Residue replacements in an antibody Fv against a bacterial helix-turn-helix domain-containing protein

Target sequence: MQTQRDPDYYDRLIDEKEAASYLCYSVRALQNWRVRGGGPLFIKVSGRSVRYTRRDLQQWIADKRVANTGAALS

Starting Fv: VH: QVQLQESGPGLVKPSQTLSLTCSFSGFSLSTDKVGVGWIRQPSGKGLEWLAYIYWDDDKNYNPSLKSRLTISKDTSKNQVSLKITSVTAADTAVYFCARGGGFYFRYWGQGTLVTVSS VL: DIQMTQSTSSLSASVGDRVTITCRASQRLGNYLAWYQQKPGKAVKLLIYYASILQSGVPSRFSGSGSGTDYTLTISSLQQEDFATYFCQQYRNYLLTFGQGTKLEIK

Computed backbone of the complex, before any changes:
Amino acid sequence: MQTQRDPDYYDRLIDEKEAASYLCYSVRALQNWRVRGGGPLFIKVSGRSVRYTRRDLQQWIADKRVANTGAALS
Amino acid sequence: QVQLQESGPGLVKPSQTLSLTCSFSGFSLSTDKVGVGWIRQPSGKGLEWLAYIYWDDDKNYNPSLKSRLTISKDTSKNQVSLKITSVTAADTAVYFCARGGGFYFRYWGQGTLVTVSS
Amino acid sequence: DIQMTQSTSSLSASVGDRVTITCRASQRLGNYLAWYQQKPGKAVKLLIYYASILQSGVPSRFSGSGSGTDYTLTISSLQQEDFATYFCQQYRNYLLTFGQGTKLEIK
Repeated sequence: MQTQRDPDYYDRLIDEKEAASYLCYSVRALQNWRVRGGGPLFIKVSGRSVRYTRRDLQQWIADKRVANTGAALS
Repeated sequence: QVQLQESGPGLVKPSQTLSLTCSFSGFSLSTDKVGVGWIRQPSGKGLEWLAYIYWDDDKNYNPSLKSRLTISKDTSKNQVSLKITSVTAADTAVYFCARGGGFYFRYWGQGTLVTVSS
Repeated sequence: DIQMTQSTSSLSASVGDRVTITCRASQRLGNYLAWYQQKPGKAVKLLIYYASILQSGVPSRFSGSGSGTDYTLTISSLQQEDFATYFCQQYRNYLLTFGQGTKLEIK
């Protein structure tokens, strides 16, 4: 639930721990998706860390919605 | 209400280091978990992004200028600073600081003119 | 680097006109595009972010549209205070770049 009028909530950069918590996935799941593909978009900051936005996480969730089990694609 | 104010030397001689300070109010880097960037504009020209610093001290620099740029913050004073070494006339511009909403800039200062001249 | 091109550097219009300003990217942006307004001697103002979301306090006559590499800022009925220079900015990656600007002038 979004209880505050925070204009930056969805676009603020968050780390992979916060992203995993937001998605209810493990950090390991995010790491695996970064290697094999199919996960949410991320931004590589320097050579050492990655960042996400809640806007990208929400878009990724929305792209995975399906109408039935036989129609699952992409 | 968010406000940012740039301060700088006005005039700098070639080869010297240009130091700029952004003082802001109405937000806190650590509390709001946002960043501040620096953008410049030579007279009659477009905007050029220089650097960005986040609340957790992650920094990004424009690669074309990276060797000459240093961005830093003082969270307790609500200040962000930029240094540009070895300045030339090409560094003459209005310098803006701006608070990010991510990688776009939600609130900007008024700008401060820096002229590089002997 | 993602290059941003605003092919029109100057545009003349009258109060009440519908005005469009275009911005093209060298790569797809995924809607990571912002629009700014600049008046001489004034702080830059954010108008639009994420291609189409209006910043708080910006009049509803401003709107953003487009996708992929092509984006448009529209002013539905131009007002006297809208004469300014307009910049697009991509933020698809950390190497932030701006368009060259489009100056909107009184016809």

The site on this helix-turn-helix protein mixes charge with exposed hydrophobic surface. At the start, heavy-chain CDR-H3 meets target P7, D8, D11, L13 and I43, CDR-H1 hydrogen-bonds to target R12, and CDR-H2 reaches target L13, V45 and R51. Light-chain tyrosines meet the target helix carrying R55 and D56. Numbering is sequential along each chain.

All structures and outcomes here come from computation, with nothing measured by experiment. Each design is built on the best one so far, the incumbent, and its replacements carry forward only if it takes over.

With heavy-chain Y104F, predicted binding for design 1 comes out stronger than for the starting Fv. This CDR-H3 ring still rests on target D11 but gives up its hydrogen bond, while light-chain Y32 settles against target D56. The hydroxyl may not repay the cost of shedding water. Design 1 becomes the incumbent.

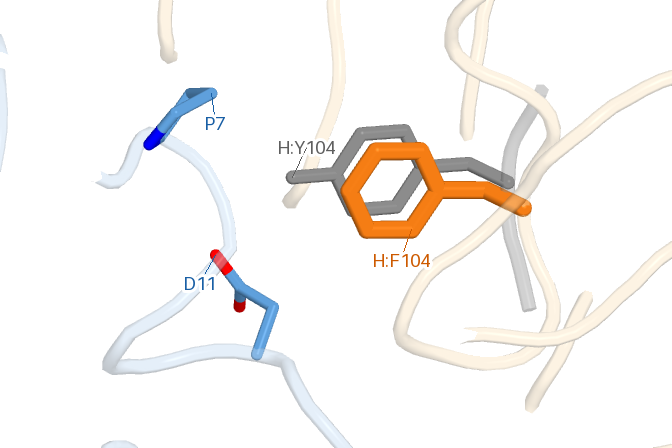
Heavy-chain Y104F, with the old side chain gray, the new one orange, and target P7 and D11 blue. Each close-up shows one of several predicted models, with close polar atoms joined by dashes; the text follows the consensus of the predictions, so the two can differ.

Design 2 tries heavy-chain D32F, Y54E and R99Q; binding to the target drops, per model. Heavy-chain position 32 loses its backbone hydrogen bond to target R12, position 54 its packing and hydrogen bond with target L13, and position 99 its salt bridge to target D8. New contacts elsewhere apparently cannot offset losses across all the heavy-chain loops.

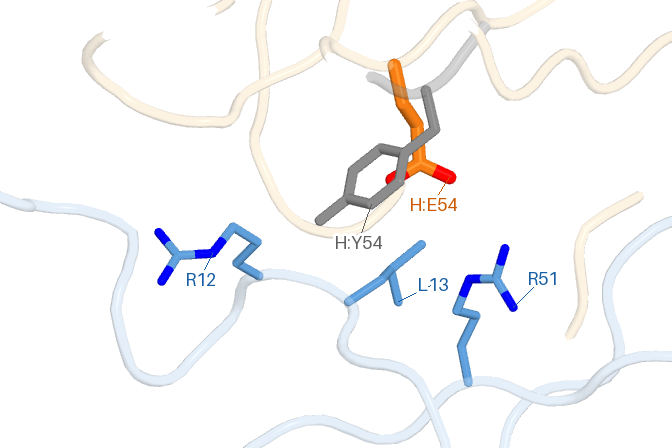
Heavy-chain Y54E with target R12, L13 and R51.

If heavy-chain V34L, G102S and F104Y go ahead as design 3, the incumbent is expected to remain the better binder. The leucine keeps the valine's contact with target D8, and both new hydroxyls bond to target D11, but heavy-chain K33 loses its backbone bond to target R12. Undoing design 1 plausibly explains part of the decline.

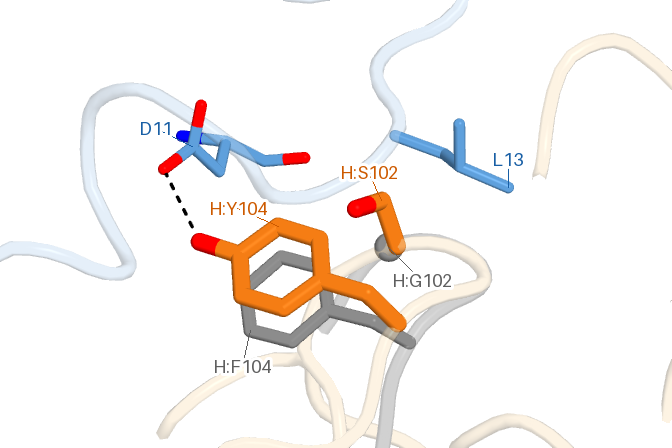
Heavy-chain G102S and F104Y with target D11 and L13.

With heavy-chain G102W, F104V and R106N, modelled binding for design 4 comes out far weaker than for the incumbent. The Fv cannot be placed reliably, so its contacts are unknown. Tryptophan may crowd target D11 through L13, and the design also removes the ring on target D11 and the arginine that holds target P7 and D8.

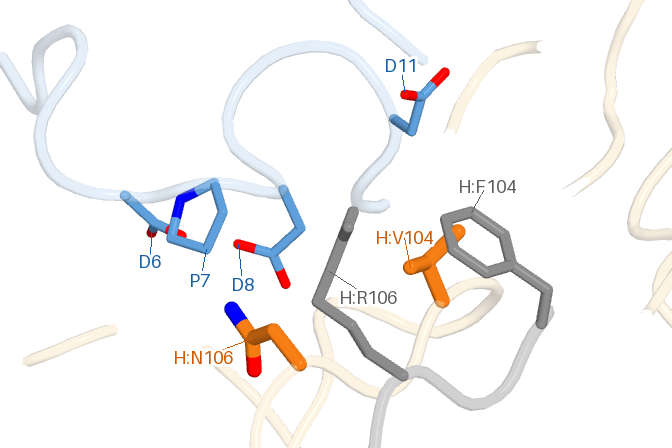
Heavy-chain R106N and F104V with target P7, D8 and D11.

Design 5 tries heavy-chain D32N, G101Y and F104Y; predicted binding drops sharply. No trustworthy complex emerges. In the incumbent, heavy-chain D32 bonds to target R12, heavy-chain F104 covers target D11, and heavy-chain G101 pairs backbone to backbone with target L13. Such a close approach may leave no room for tyrosine at 101.

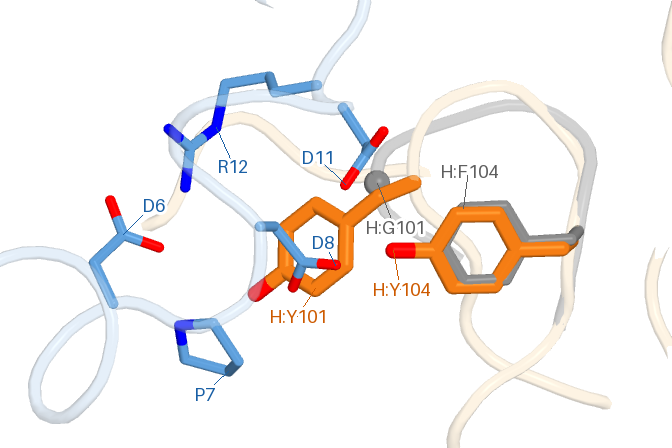
Heavy-chain G101Y and F104Y, laid onto the earlier design's pose, with target D8, D11 and R12.

If heavy-chain D58E and G101M and light-chain Y94E go ahead as design 6, the incumbent is predicted to bind far better. The replacements affect a salt bridge to target R51, the backbone pairing with target L13 and a ring against target S46. The new geometry is uncertain, though losing the glycine is again a suspect.

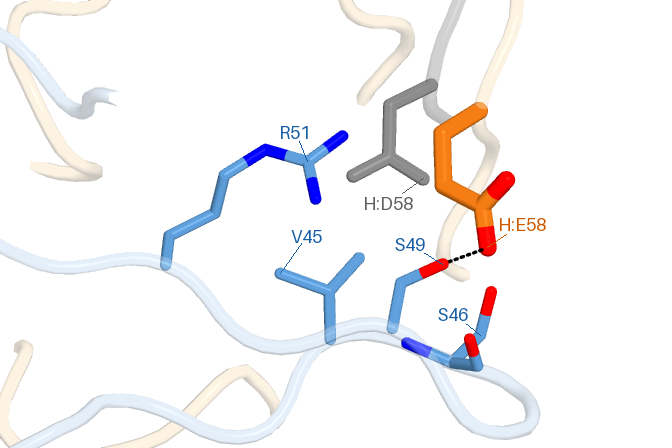
Heavy-chain D58E with target V45, S46, S49 and R51.

With heavy-chain K33W and F104R and light-chain Y32L, computed binding for design 7 comes out much weaker than for the incumbent. The old residues meet target R12, D11 and D56, respectively. Arginine might seem a natural partner for target D11, but the model finds no dependable arrangement, and the cause stays unresolved.

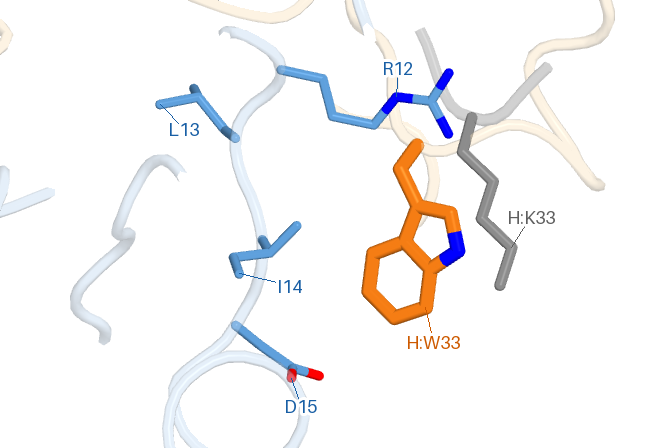
Heavy-chain K33W with target R12, L13, I14 and D15.

Design 8 tries heavy-chain Y54T and G102R and light-chain Y49R; binding falls steeply, per model. The ring on target L13 is gone, and arginines replace a glycine and a framework tyrosine that only skim the surface around target D11. Lost packing and crowding are both plausible, but the docking is too uncertain to tell.

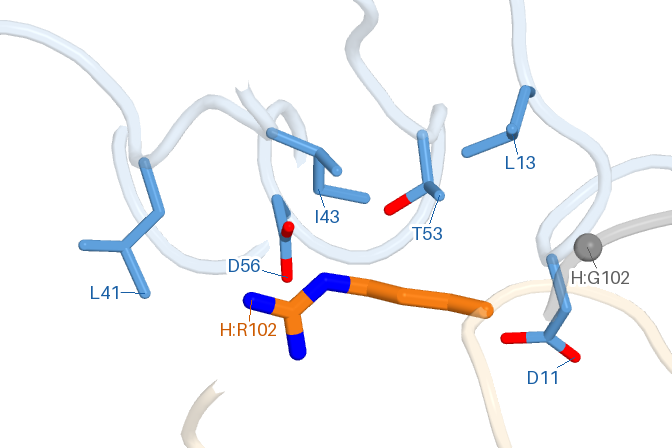
Heavy-chain G102R with target D11, L13, I43 and D56.

If heavy-chain F103L and light-chain Y32M and Y94R go ahead as design 9, the incumbent is predicted to be outperformed. The leucine keeps target L13 but lets go of target I43 and V45. In CDR-L3, where tyrosine lay against target S46, arginine now covers that vacated pair and bonds to the backbone of target K44. Its long aliphatic stem and polar tip seem suited to hydrophobic side chains beside exposed backbone. The methionine gives up the tyrosine's bond to target D56. Design 9 becomes the incumbent.

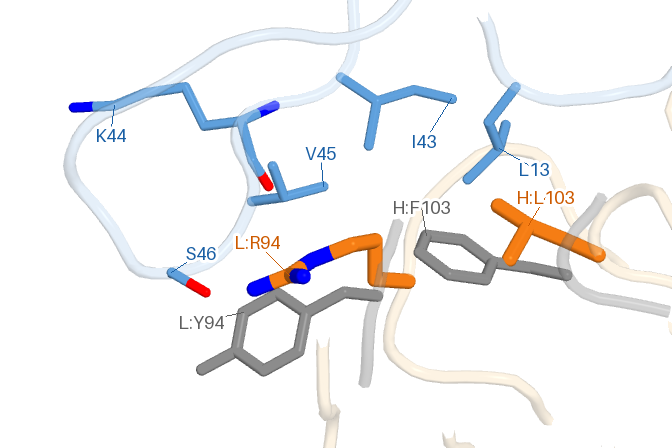
Light-chain Y94R and heavy-chain F103L with target L13, I43, K44 and V45.

With light-chain M32Y, predicted binding for design 10 comes out about equal to the incumbent's. Tyrosine recovers its hydrogen bond and packing with target D56, which methionine only brushes, to no evident benefit. The gain in design 9 therefore probably comes from one or both of its other replacements. Methionine stays.

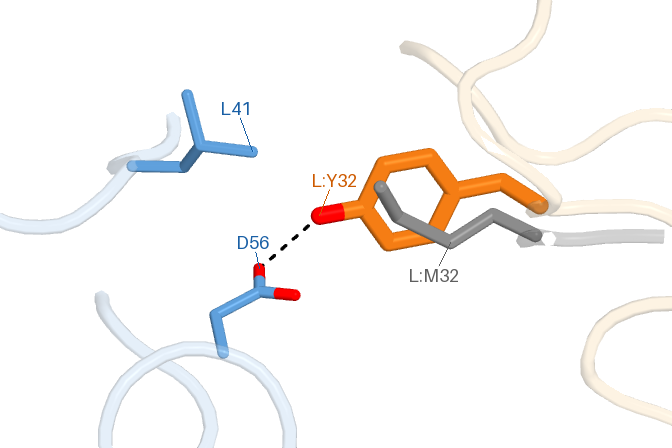
Light-chain M32Y with target L41 and D56.

Design 11 tries heavy-chain V34L; modelled binding drops. The larger CDR-H1 side chain presses on target D8, which valine hardly reaches. Heavy-chain K33 loses packing on target R12 and light-chain R94 leaves target I43, while other contacts form with target L13, I43 and R51. This mixed exchange does not clearly explain the decline.

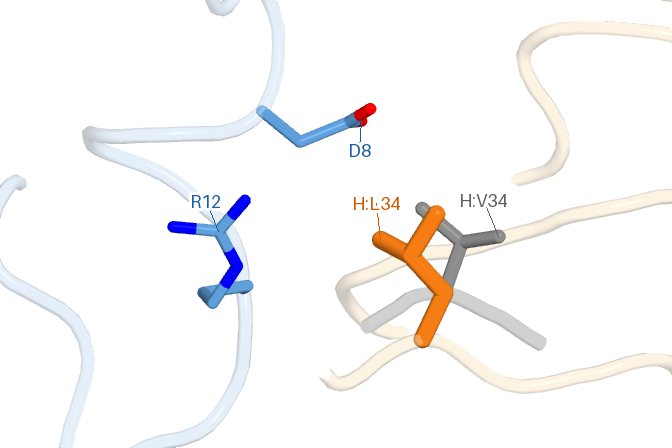
Heavy-chain V34L with target D8 and R12.

If heavy-chain G102S and light-chain M32Y and R94L go ahead as design 12, the incumbent is expected to stay the better binder. Serine adds a bond to the backbone of target D11, and tyrosine regains target D56. Leucine covers target I43 and V45 but cannot make arginine's bond to target K44. Since light-chain M32Y alone is neutral, suspicion falls on the serine, the leucine or both.

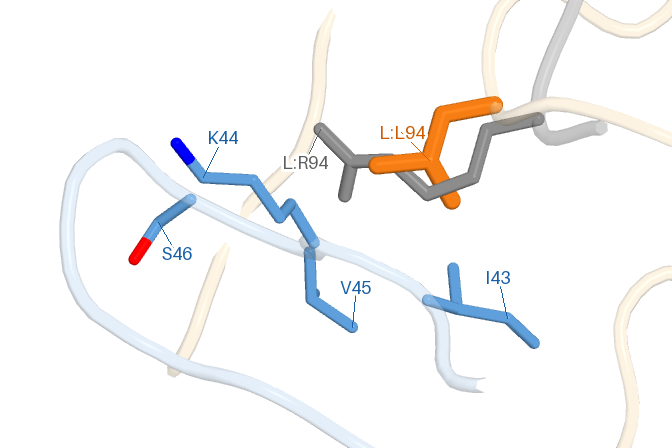
Light-chain R94L with target I43, K44, V45 and S46.

With heavy-chain G101S, computed binding for design 13 comes out weaker than for the incumbent. Serine hydrogen-bonds to target D8, which glycine only grazes, and heavy-chain L103 takes over target I43 from light-chain R94. Even a small side chain is unfavorable here, suggesting that CDR-H3 needs glycine's compactness or backbone freedom.

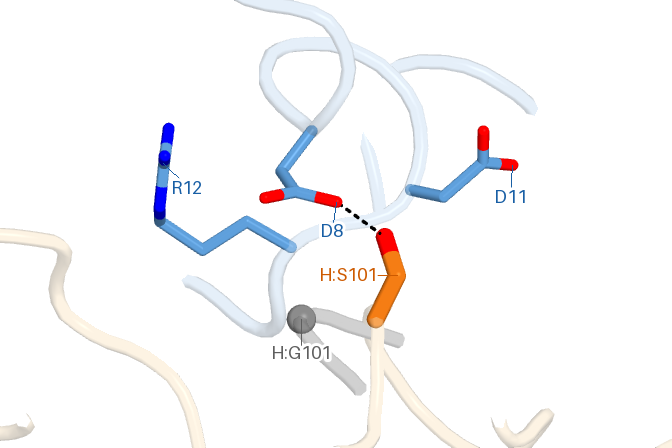
Heavy-chain G101S with target D8, D11 and R12.

Design 14 tries heavy-chain K33Y and R106V and light-chain R94D; binding drops greatly, per model. The Fv shifts, and the tyrosine lies on target I14 and E18 instead of R12. Valine loses the salt bridge to target D8 and the hold on target P7. Aspartate keeps target V45 but trades target I43 and K44 for S46. The combined loss of anchors probably allows the shift.

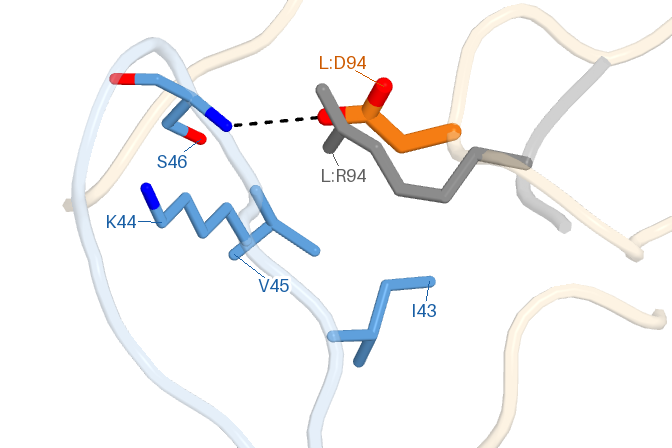
Light-chain R94D with target I43, K44, V45 and S46.

If heavy-chain R99L, G101A and F104T go ahead as design 15, the incumbent is predicted to be the better binder by far. CDR-H3 loses a charge paired with target D8, the sensitive glycine and the ring on target D11. Any of these could matter, and no credible binding mode remains to inspect.

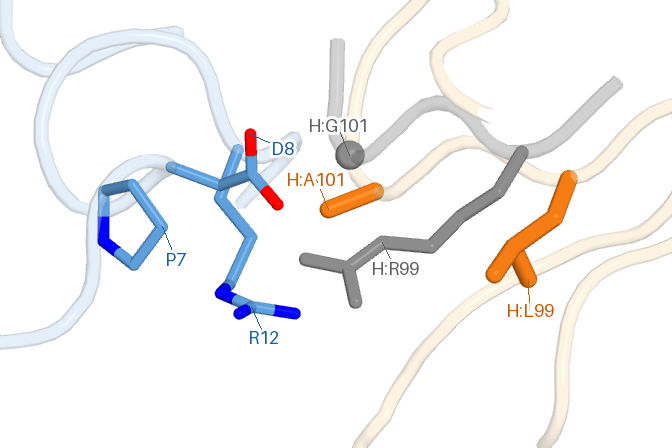
Heavy-chain G101A and R99L with target P7, D8 and R12.

With heavy-chain Y54F and D58T and light-chain G30Y, predicted binding for design 16 comes out stronger than for the incumbent. In CDR-H2, phenylalanine stays on target L13 without tyrosine's hydrogen bond, and threonine keeps target V45 while bonding to target R51, a pairing that suits its methyl and hydroxyl. In CDR-L1, tyrosine reaches target L41 where glycine had no lasting contact. Heavy-chain N60 and G101 also gain bonds to the target backbone. The credit cannot be divided, and all three replacements pass into the new incumbent.

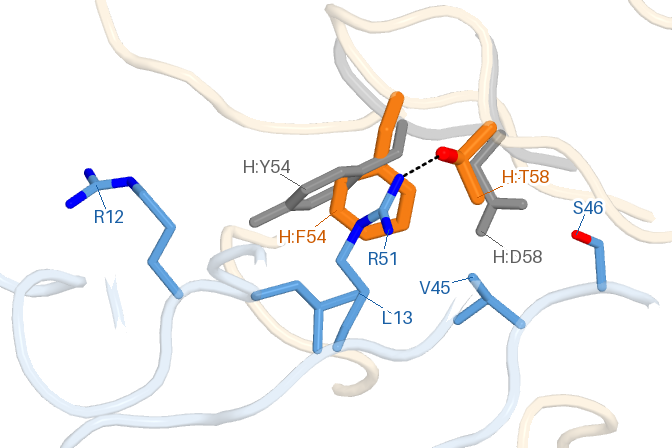
Heavy-chain D58T and Y54F with target L13, V45 and R51.

Design 17 tries heavy-chain F54L and D56S and light-chain Y50N; binding drops, per model. Leucine still meets target L13, and asparagine keeps target R55 while adding a bond to target D11. Serine, however, loses the salt bridge to target R51, and heavy-chain T58 and N60 release target V45. A loosened CDR-H2 is a likely cause.

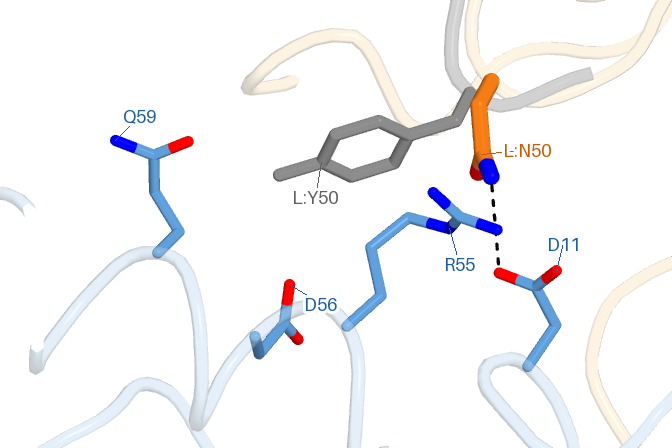
Light-chain Y50N with target D11, R55, D56 and Q59.

The best overall is design 16, carrying heavy-chain Y54F, D58T, F103L and Y104F and light-chain G30Y, Y32M and Y94R. Its interface is modelled with confidence, and its predicted binding is far stronger than that of the starting Fv.

Final Fv: VH: QVQLQESGPGLVKPSQTLSLTCSFSGFSLSTDKVGVGWIRQPSGKGLEWLAYIFWDDTKNYNPSLKSRLTISKDTSKNQVSLKITSVTAADTAVYFCARGGGLFFRYWGQGTLVTVSS VL: DIQMTQSTSSLSASVGDRVTITCRASQRLYNMLAWYQQKPGKAVKLLIYYASILQSGVPSRFSGSGSGTDYTLTISSLQQEDFATYFCQQYRNRLLTFGQGTKLEIK

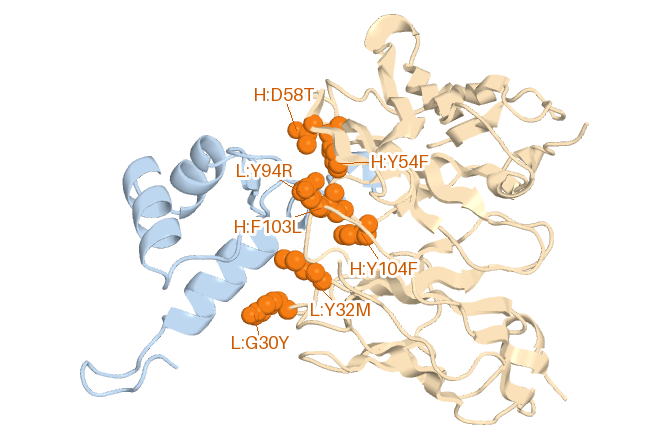
The whole final complex, target pale blue and binder pale orange, with side chains that differ from the start as orange spheres.

The predictions favor a binder that matches the target's charges: arginines at heavy-chain 99 and 106 for target D8, and aspartate at heavy-chain 56, with threonine at 58, for target R51. Backbone bonds from heavy-chain 32 and 33 hold target R12, and glycine at heavy-chain 101 lies close against target L13.

For packing, they favor phenylalanine at heavy-chain 54 and leucine at 103 around target L13 and I43, and phenylalanine over tyrosine at heavy-chain 104. Light-chain 94 suits an arginine along target V45, and light-chain 30 and 50 suit tyrosines on target L41 and R55. Light-chain 32 accepts methionine or tyrosine. Only that position and heavy-chain 34, 101 and 104 are tested singly, so the other preferences are less certain.

The predictions argue against enlarging heavy-chain V34 or G101, probably G102 too, and against removing the charged anchors. Extra hydrogen bonds to target D8, D11 or D56 are not in themselves a route to stronger predicted binding.